# Nanobody substitutions against an alphaproteobacterial membrane-binding protein

The target is a membrane-binding protein from Alphaproteobacteria, possibly a single domain of it.

Target sequence: MNRLTPILLTTLLCLTSSIALGETVSTSDLEKRSGIIYKKKSNIPFTGSVKGSSVDGYFFKKTYKNGQVAGPYESYHKNGQLWFRGSFKNGKYEGRWESYYSDGRLNHQYTGTYKNGEKISD

Starting nanobody, numbered sequentially along the chain: QVQLVESGGGSVQAGGSLRLSCAASGTTSLIETMGWFRQAPGKEREGVAALNVYDGSTYYADSVKGRFTVSLDNAKNTVYLQMNSLKPEDTALYYCAASDVPVLPNFWEFPYFYWGQGTQVTVSA

Structure prediction before any mutation:
């Protein structure tokens, strides 16, 4: 971002990107209070991203604004192939979404344009 | 991580009822969907029921509609499957599953990131 070394710039860019988009945390860093997501020991509704995974190797990144799911989402099959990608608005599917099977074929059932949580077109 | 533990399986005669429970523990605050799947010997795993944790919306496979009911106890992070009018065809290993995104129609193709070990249900004629 500024005149830092390549390694320091990469590290600072990652930190600045987390701050600009909110920080990226793990699922264990968050808790829900009255339907709103917070970092543990914080009284400020969380803005940022969470990365999570399953024991079977699936993983995801989900974005929150002011403690509510809002913004980019992506998840991956355990072989690393993209599973779902799109955005949420107020906790609901919104805008263009893509879905894929683990072999990379497009999942036409879930791929499409969403409004207020419902698929309205392919 | 999230752990899902099923209970309530067993043997019952056709026409009987069972109630399965799935307790979620660990980092459960981000779960948006909980569901039930089943797998009979020699068959593929199939979806049974699913529930949106936030708004309570439910989804059922056609084969169980009217007989099975999925419900949630938010205070206990526990989902239930009430199974009535059981048939021998319902014999299977029943799995609890959870996802970090809200459920969509055709819930059986939906991405579930967390799975339990299963509880056996056996329905004799």
């Amino acid at each position: 971002m500024n005149r830092l070394t390549p390694i320091l710039l990469t590290t600072l860019l990652c930190l600045t990107s987390s701050i600009a988009l909110g920080e990226t945390v793990s699922t264990s860093d968050l808790e829900k209070r009255s339907g709103i997501i917070y970092k543990k020991k914080s009284n400020i509704p969380f803005t940022g991203s969470v990365k999570g995974s399953s024991v079977d190797g699936y993983f995801f990144k989900k974005t929150y604004k002011n403690g509510q799911v809002a913004g980019p989402y992506e998840s991956y099959h355990k072989n690393g192939q993209l599973w779902f990608r799109g955005s949420f608005k107020n906790g609901k599917y919104e805008g263009r979404w893509e879905s894929y099977y683990s072999d990379g074929r497009l999942n036409h059932q879930y791929t499409g344009t969403y409004k207020n949580g419902e698929k309205i077109s392919d | 991580q999230v752990q899902l533990v099923e209970s309530g399986g067993g043997s019952v005669q056709a026409g009987g009822s069972l109630r399965l429970s799935c307790a979620a523990s660990g980092t459960t605050s981000l779960i948006e969907t909980m569901g039930w799947f089943r797998q009979a010997p020699g068959k593929e795993r199939e979806g049974v029921a699913a529930l949106n944790v936030y708004d309570g919306s439910t989804y059922y496979a056609d084969s169980v509609k009217g007989r099975f009911t999925v419900s949630l106890d938010n205070a206990k992070n526990t989902v239930y499957l009430q199974m009535n009018s059981l048939k021998p065809e319902d014999t299977a290993l029943y799995y609890c599953a959870a996802s970090d995104v809200p459920v969509l129609p055709n819930f059986w193709e939906f991405p579930y990131f967390y799975w339990g070990q299963g509880t056996q249900v056996t329905v004799s004629a």

Every structure and outcome here is predicted, and none rests on a binding measurement.

## CDR1 and the CDR3 loop

The first candidate carries Ser29Ala and Asp100His. In CDR1, Ser29 lies against target Glu31 and Lys32. In CDR3, Asp100 rests on target Phe60 and Tyr73 and hydrogen-bonds to the latter.

The pair comes out ahead in the prediction and becomes the working design, which changes only when a candidate beats it. His100 keeps the aspartate's contacts, Ala29 retains a backbone bond to target Lys32, and binder Glu32 gains a salt bridge to target Lys62. That bridge may help, though neither substitution can be credited alone.

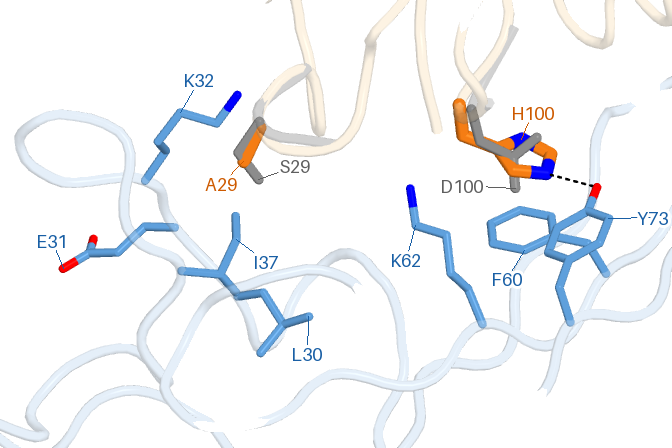
Asp100His and Ser29Ala near target Lys32, Phe60, Lys62 and Tyr73, with old side chains gray, new ones orange and target residues blue. The close-ups each come from a single predicted structure, whose polar contacts are dashed; only those that persist from model to model count as bonds in the text.

Next come Ser99Ala, Phe110Leu and Tyr112Phe, all in CDR3. Ser99 has no stable contact, Phe110 bonds through its backbone to target Tyr110, and Tyr112 grazes target Trp83.

This candidate also comes out ahead, and all three substitutions are kept. Leu110 nestles against target Phe84 and Tyr110, and binder Glu109 gains a hydrogen bond to target Tyr101, although His100 leaves target Tyr73. Leucine may fit between the rings better than phenylalanine.

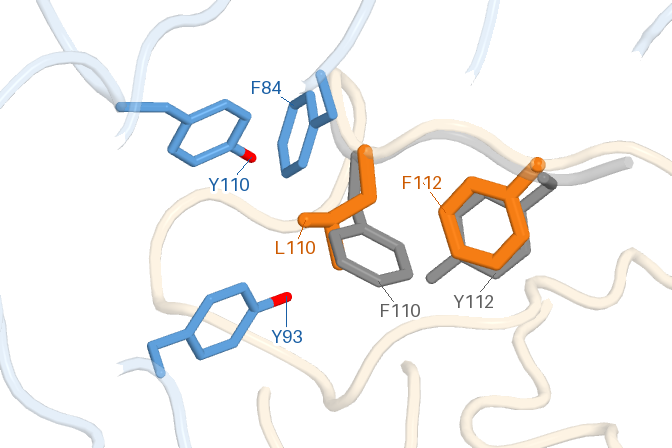
Phe110Leu and Tyr112Phe, with target Phe84, Tyr93 and Tyr110.

## CDR3 along the target's aromatic strands

Asn106Thr, Phe107Ile and Pro111Asp alter an asparagine bonded to target Gln109 and Tyr110, a phenylalanine skimming target Tyr110, and a proline seated on target Trp83 and Phe84.

The prediction puts them far behind. The pose shifts, and although Ile107 gains packing, Thr106 loses the hydrogen bonds and Asp111 finds no lasting partner. A carboxylate is probably a poor substitute for proline against aromatic rings.

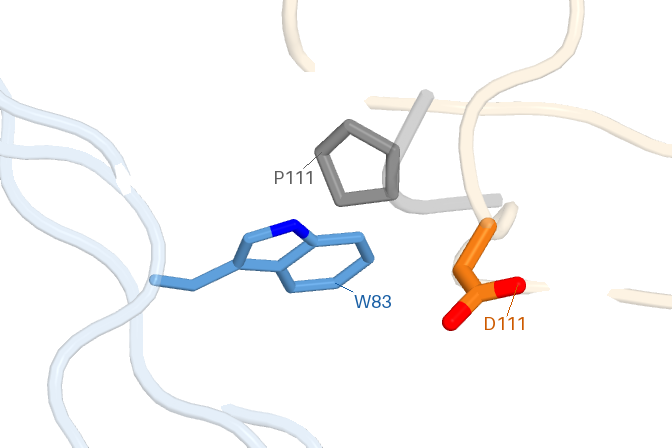
Pro111Asp near target Trp83, with the old binder laid onto the new pose.

Ala99Ser restores a serine at a position with no stable contact, while Val101Thr changes a residue lying against target Tyr73 and Phe88.

The candidate falls far behind. Thr101 keeps only target Tyr73, and binder Glu109 loses target Tyr101. Threonine has valine's shape but trades a methyl for a hydroxyl, which likely suits this hydrophobic spot less well. The serine may share the blame.

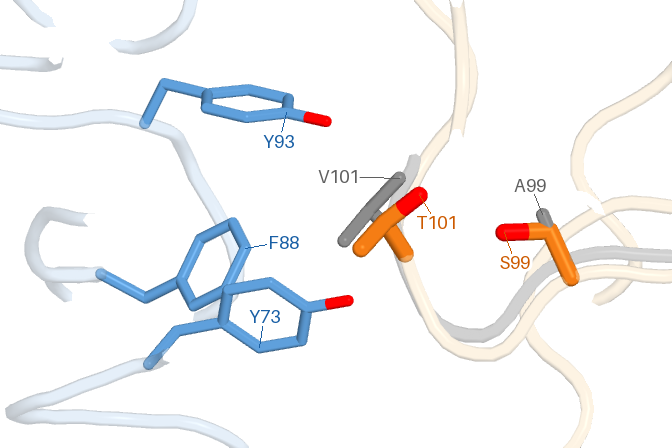
Val101Thr and Ala99Ser, with target Tyr73, Phe88 and Tyr93.

Another candidate combines Pro102Ile, Leu104Lys and Leu110Phe. Pro102 sits on target Phe88 and Tyr93, Leu104 among target Tyr93, Tyr110 and Tyr114, and Leu110 against target Phe84 and Tyr110.

It trails by a wide margin. Lys104 forms a salt bridge with target Glu118 but abandons two tyrosines, and Ile102 keeps only a backbone bond. Phe110 adds contact with target Tyr93, yet the gains apparently cannot repay the lost packing.

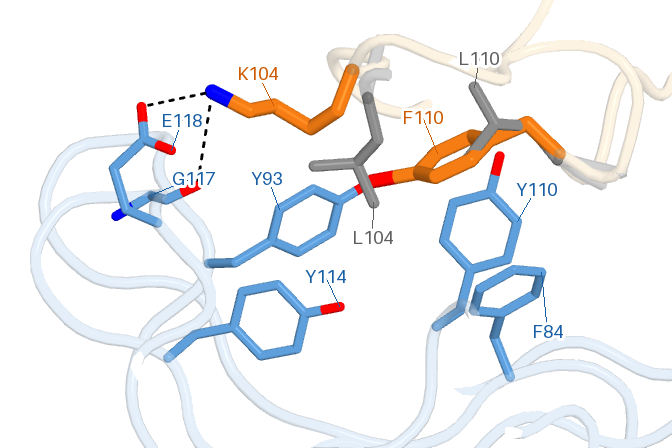
Leu104Lys and Leu110Phe, with target Phe84, Tyr93, Tyr110, Tyr114 and Glu118.

## The loop around target Tyr110

Pro105Arg, Asn106Gly and Glu109Gly come together. Pro105 only brushes target Tyr110, while the side chain of Asn106 hydrogen-bonds to target Gln109, and that of Glu109 to target Tyr101 and Asn107.

The prediction is about level, so the working design stays. Both glycines make backbone bonds to target Tyr110, and Arg105 makes only glancing contact. The lost side-chain bonds may be worth little, perhaps because water can replace them.

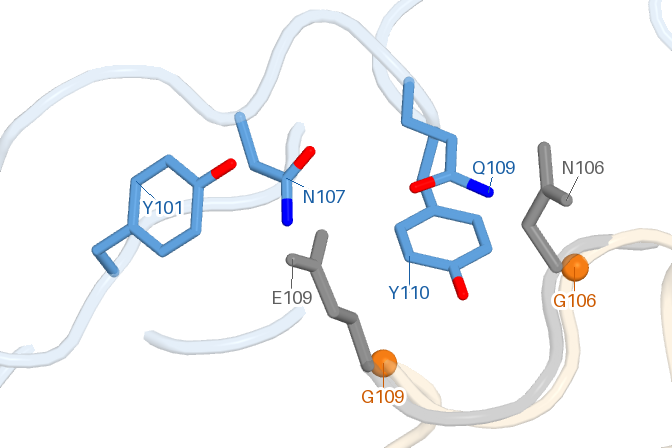
Glu109Gly and Asn106Gly, with target Tyr101, Asn107, Gln109 and Tyr110.

## Around target Phe60 and Trp83

Val101Thr and Leu110Phe return alongside Phe113Asp. Val101 contacts target Tyr73 and Phe88, Leu110 target Phe84 and Tyr110, and Phe113 a broad patch of target Tyr58, Phe59, Phe60, Ser75 and Trp83.

This set lands far behind, without a pose reliable enough to read contacts from. Replacing a well-surrounded ring with a small charged group is plausibly costly, but the other two substitutions also appear in losing candidates.

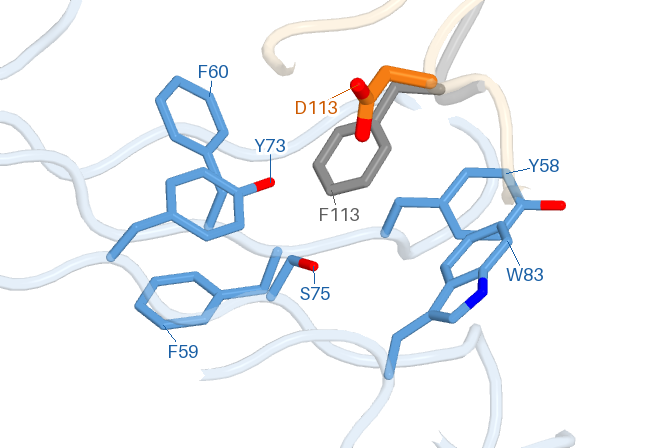
Phe113Asp, laid onto the earlier design's pose, with target Tyr58, Phe60 and Trp83.

Glu32Ile, Glu109Asp and Pro111Asp change the salt-bridge partner of target Lys62, the glutamate bonded to target Tyr101 and Asn107, and the proline on target Trp83 and Phe84.

The result is far behind, in a different pose. Ile32 now occupies target Trp83 and Phe84, while Asp109 and Asp111 pair with target Lys32 and Lys62, respectively. These salt bridges seem a poor exchange for the original arrangement.

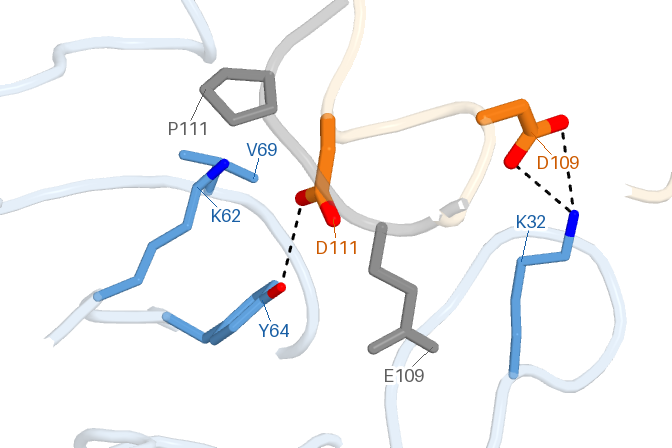
Glu109Asp and Pro111Asp near target Lys32, Lys62 and Tyr64, with the old binder laid onto the new pose.

His100Thr and Pro111Met replace the histidine on target Phe60 and the proline on target Trp83 and Phe84.

Together they come out far behind. Thr100 preserves the histidine's contacts, but Met111 loses target Trp83, and binder Leu104 slips off target Tyr110. Hydrophobicity alone may be insufficient at 111, where proline also restrains the backbone.

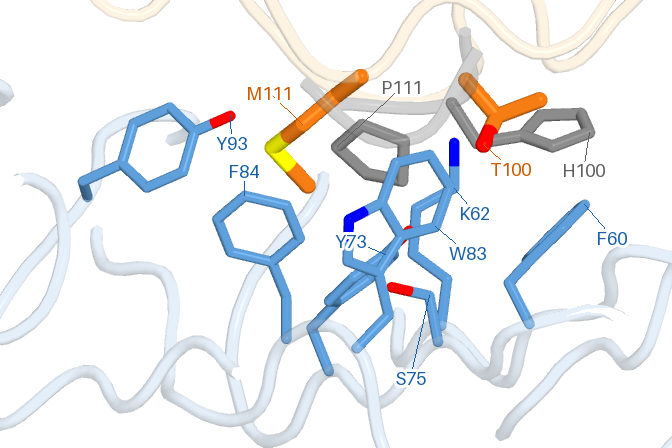
Pro111Met and His100Thr, with target Phe60, Lys62, Trp83 and Phe84.

## CDR2 and the flanks of CDR3

Tyr54Gly, Val103Pro and Trp108Gly affect residues with little direct contact. Tyr54, in CDR2, has no stable partner, Val103 grazes target Tyr93, and Trp108 grazes target Tyr110.

The prediction places this candidate ahead, and it becomes the working design. The new residues touch no more than the old, but binder Glu109 and Leu110 gain backbone bonds to target Tyr110. Proline's stiffness and glycine's freedom to turn may help CDR3 settle, though the individual contributions are unresolved.

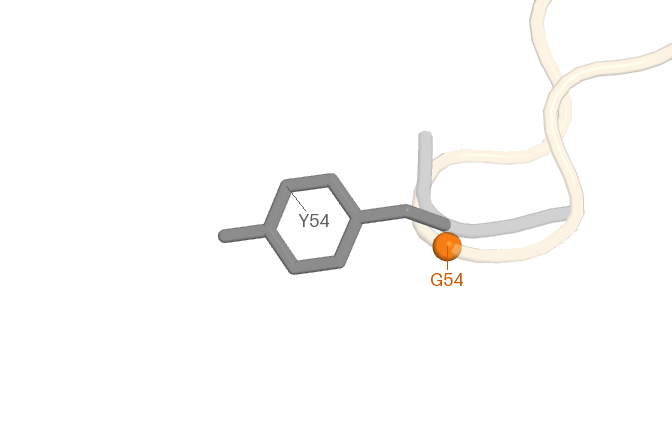
Tyr54Gly, with no target residue near enough to be drawn.

## CDR3 against target Phe60, Phe84 and Phe88

His100Glu and Leu110Tyr replace residues resting on target Phe60 and on target Phe84 and Tyr110, respectively.

The pair finishes far behind. Glu100 keeps the same contacts, while the new tyrosine reaches additional target residues, Trp83, Tyr101 and Asn107, but loses the backbone bond to target Tyr110. Crowding or the added charge could be responsible; the contacts do not decide it.

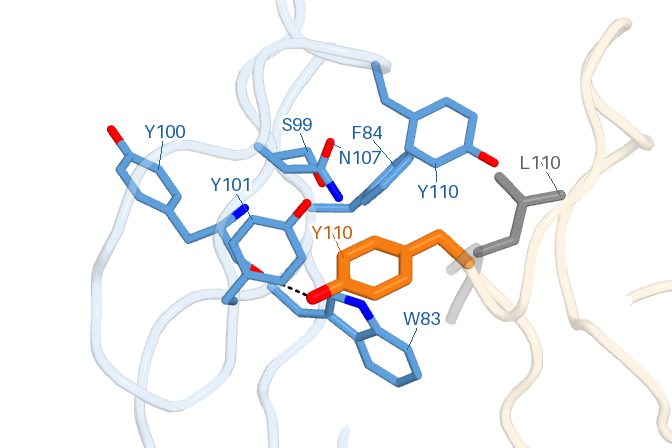
Leu110Tyr among target Trp83, Phe84, Tyr101, Asn107 and Tyr110.

Val101Leu, Pro102Ile and Pro111Asn follow. Val101 and Pro102 cover target Tyr73, Phe88 and Tyr93, and Pro111 covers target Trp83 and Phe84.

Again the candidate comes out far behind. Leu101 and Ile102 reach more of the target, but Asn111 loses target Trp83 and binder Leu104 loses target Tyr114. Removing two prolines may loosen the loop enough to outweigh the extra packing.

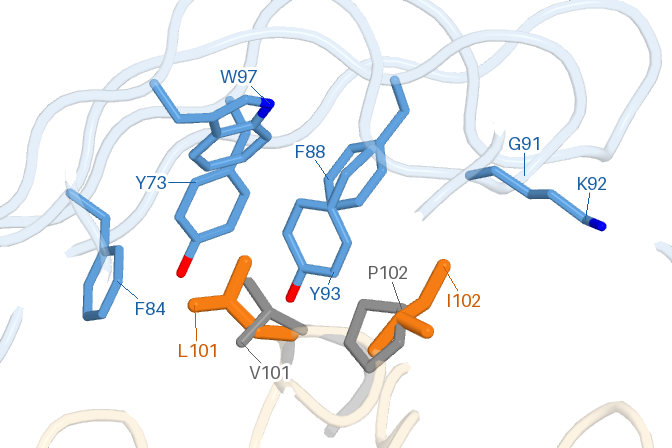
Val101Leu and Pro102Ile, with target Tyr73, Phe84, Phe88, Tyr93 and Trp97.

## The base of CDR3 and neighboring loops

Pro103Trp, Asn106Gln and Phe113Tyr change a proline skimming target Tyr93, the asparagine bonded to target Gln109, and the ring in the patch around target Phe60.

These fall well behind in the prediction. Trp103 finds no stable partner, Gln106 bonds only through its backbone, and Tyr113 retains just target Tyr58 and Trp83. The added hydroxyl may keep the ring from seating fully.

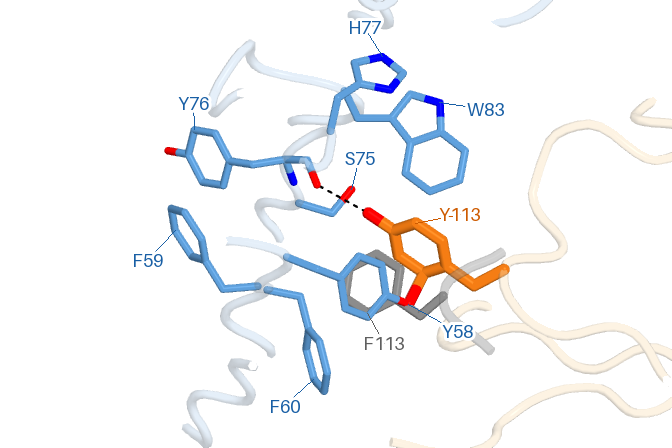
Phe113Tyr, with target Tyr58, Phe59, Phe60, Ser75 and Trp83.

Phe112Tyr, Phe113Gln and Tyr114Ile alter three consecutive rings. Phe112 brushes target Tyr58 and Trp83, Phe113 fills the patch beside them, and binder Tyr114 leans on target Ser54.

The prediction leaves this candidate far behind. Tyr112 remains marginal, Gln113 keeps only target Tyr58 and Trp83, and Ile114 loses contact. A flexible amide probably cannot replace phenylalanine's broad nonpolar face.

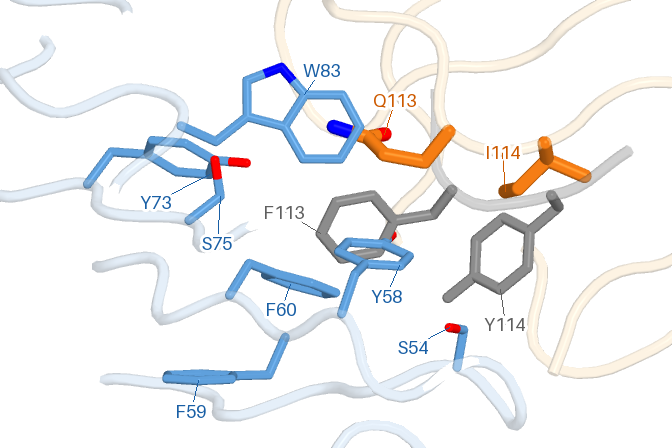
Phe113Gln and Tyr114Ile, with target Ser54, Tyr58, Phe60 and Trp83.

Leu30Pro joins Leu104Ile and Phe112Thr. The binder's Leu30, in CDR1, sits among target Thr27, Leu30, Ile37 and Val50. Leu104 meets target Tyr93, Tyr110 and Tyr114, while Phe112 makes only light contact.

The trio ends far behind, with a shifted pose. Of its packing partners, Pro30 keeps only target Thr27, while Ile104 loses target Tyr114 and Thr112 grazes target Tyr73. Both leucine sites likely need that side chain's reach.

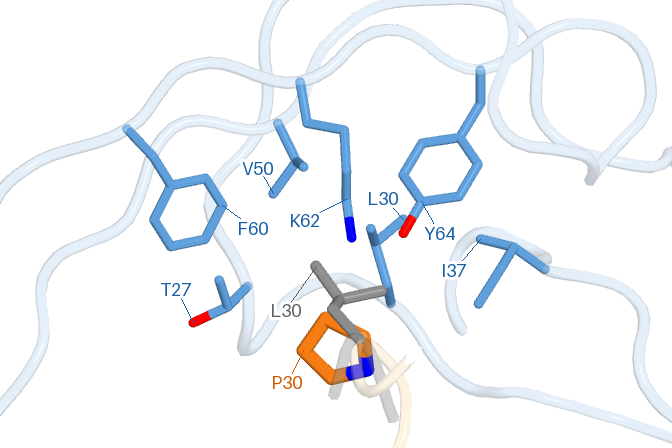
Leu30Pro, with target Thr27, Leu30, Ile37 and Val50.

His100Arg, Gly108Arg and Phe113Tyr replace the histidine on target Phe60, the glycine beside target Tyr110, and the ring spanning target Phe60 and Trp83.

This combination is also far behind. Arg100 bonds to the backbone of target Asp56, and Arg108 hardly engages. Tyr113 moves toward target Asp56 and Lys78, leaving Phe60 and Trp83, and binder Leu30 loses target Leu30 and Ile37. New polar bonds again seem not to offset lost packing.

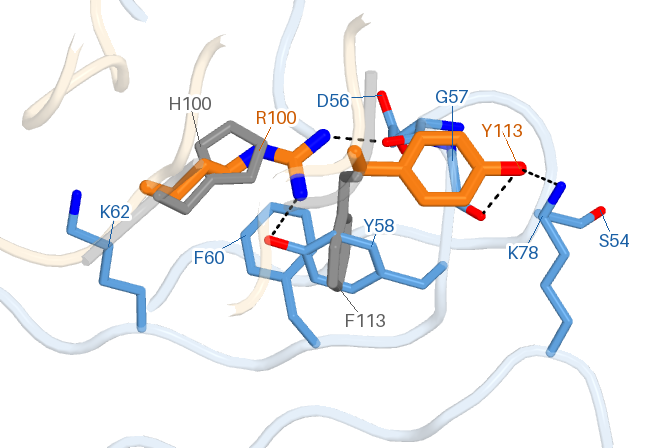
Phe113Tyr and His100Arg, with target Asp56, Tyr58, Phe60 and Lys78.

Ile31Val and Leu110Val accompany Phe113Tyr. Ile31 grazes target Lys32, Leu110 rests on target Phe84 and Tyr110, and Phe113 occupies its aromatic patch.

The candidate comes out far behind. Here Tyr113 keeps all the packing and adds bonds to the backbone of target Phe59 and Tyr76, so displacement cannot explain every tyrosine result. Val31 changes little, but Val110 only skims target Phe84 and Tyr93 and may simply be too short.

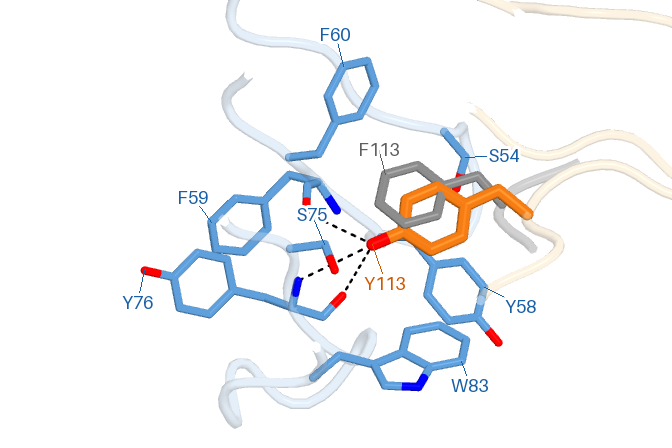
Phe113Tyr, with target Phe59, Phe60, Tyr76 and Trp83.

## Beside target Phe84 and Tyr110

Gly108Trp and Leu110Phe restore two starting residues. Gly108 only brushes target Tyr110, whereas Leu110 bonds to it through the backbone and lies against both it and target Phe84.

The pair comes out behind, by a more moderate margin. Both rings make only light contact, and binder positions 109 and 110 lose their backbone bonds to target Tyr110. Bulk here probably hinders the loop's close approach.

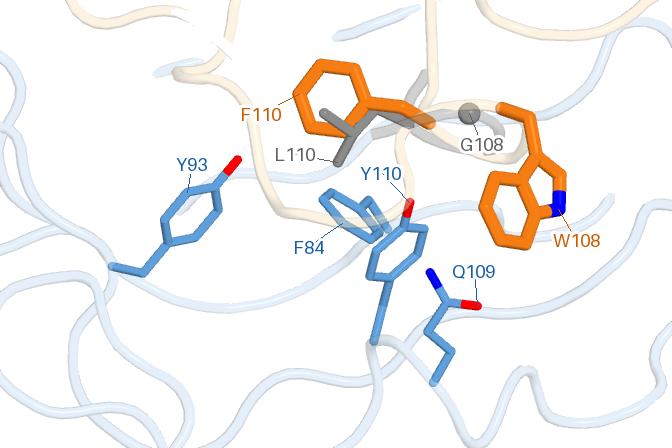
Leu110Phe and Gly108Trp, with target Phe84, Tyr93, Gln109 and Tyr110.

## What the target wants from a binder

The best design carries Ser29Ala, Tyr54Gly, Ser99Ala, Asp100His, Val103Pro, Trp108Gly, Phe110Leu and Tyr112Phe. It comes out far ahead of the start in the prediction, with a confidently modelled interface.

Final sequence: QVQLVESGGGSVQAGGSLRLSCAASGTTALIETMGWFRQAPGKEREGVAALNVGDGSTYYADSVKGRFTVSLDNAKNTVYLQMNSLKPEDTALYYCAAAHVPPLPNFGELPFFYWGQGTQVTVSA

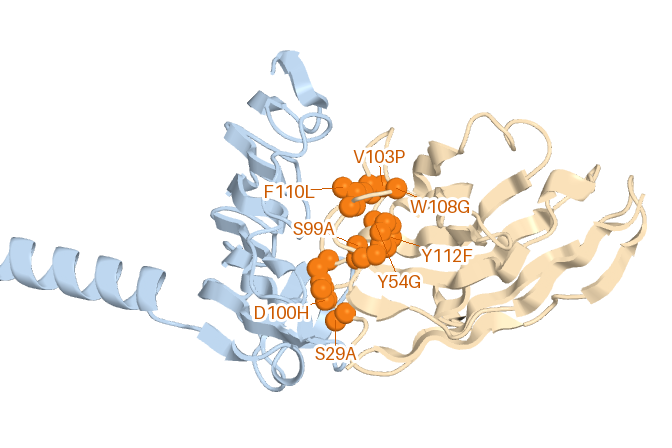
The whole final complex, with the target pale blue, the binder pale orange and side chains that differ from the start as orange spheres.

The predictions favor a CDR3 that lays closely fitting nonpolar side chains across the target's aromatic residues. Binder Phe113 covers target Tyr58, Phe60 and Trp83, with Pro111 beside it on target Trp83 and Phe84. Val101 and Pro102 meet target Phe88, Leu104 sits among three target tyrosines, and Leu110 fits against target Phe84 and Tyr110. In CDR1, Leu30 supplies a second hydrophobic anchor and Glu32 pairs with target Lys62.

They also favor histidine at binder position 100, proline at 103, glycine at 108 and backbone bonds to target Tyr110. The polar side chains at 106 and 109 appear more dispensable.

Because substitutions came in groups, these preferences are inferences. The predictions argue against polar or charged replacements at 101, 104, 111 and 113, removing the prolines at 102 and 111, and making 110 either aromatic or shorter. Extra hydrogen bonds and salt bridges are not expected to compensate for disturbed hydrophobic packing.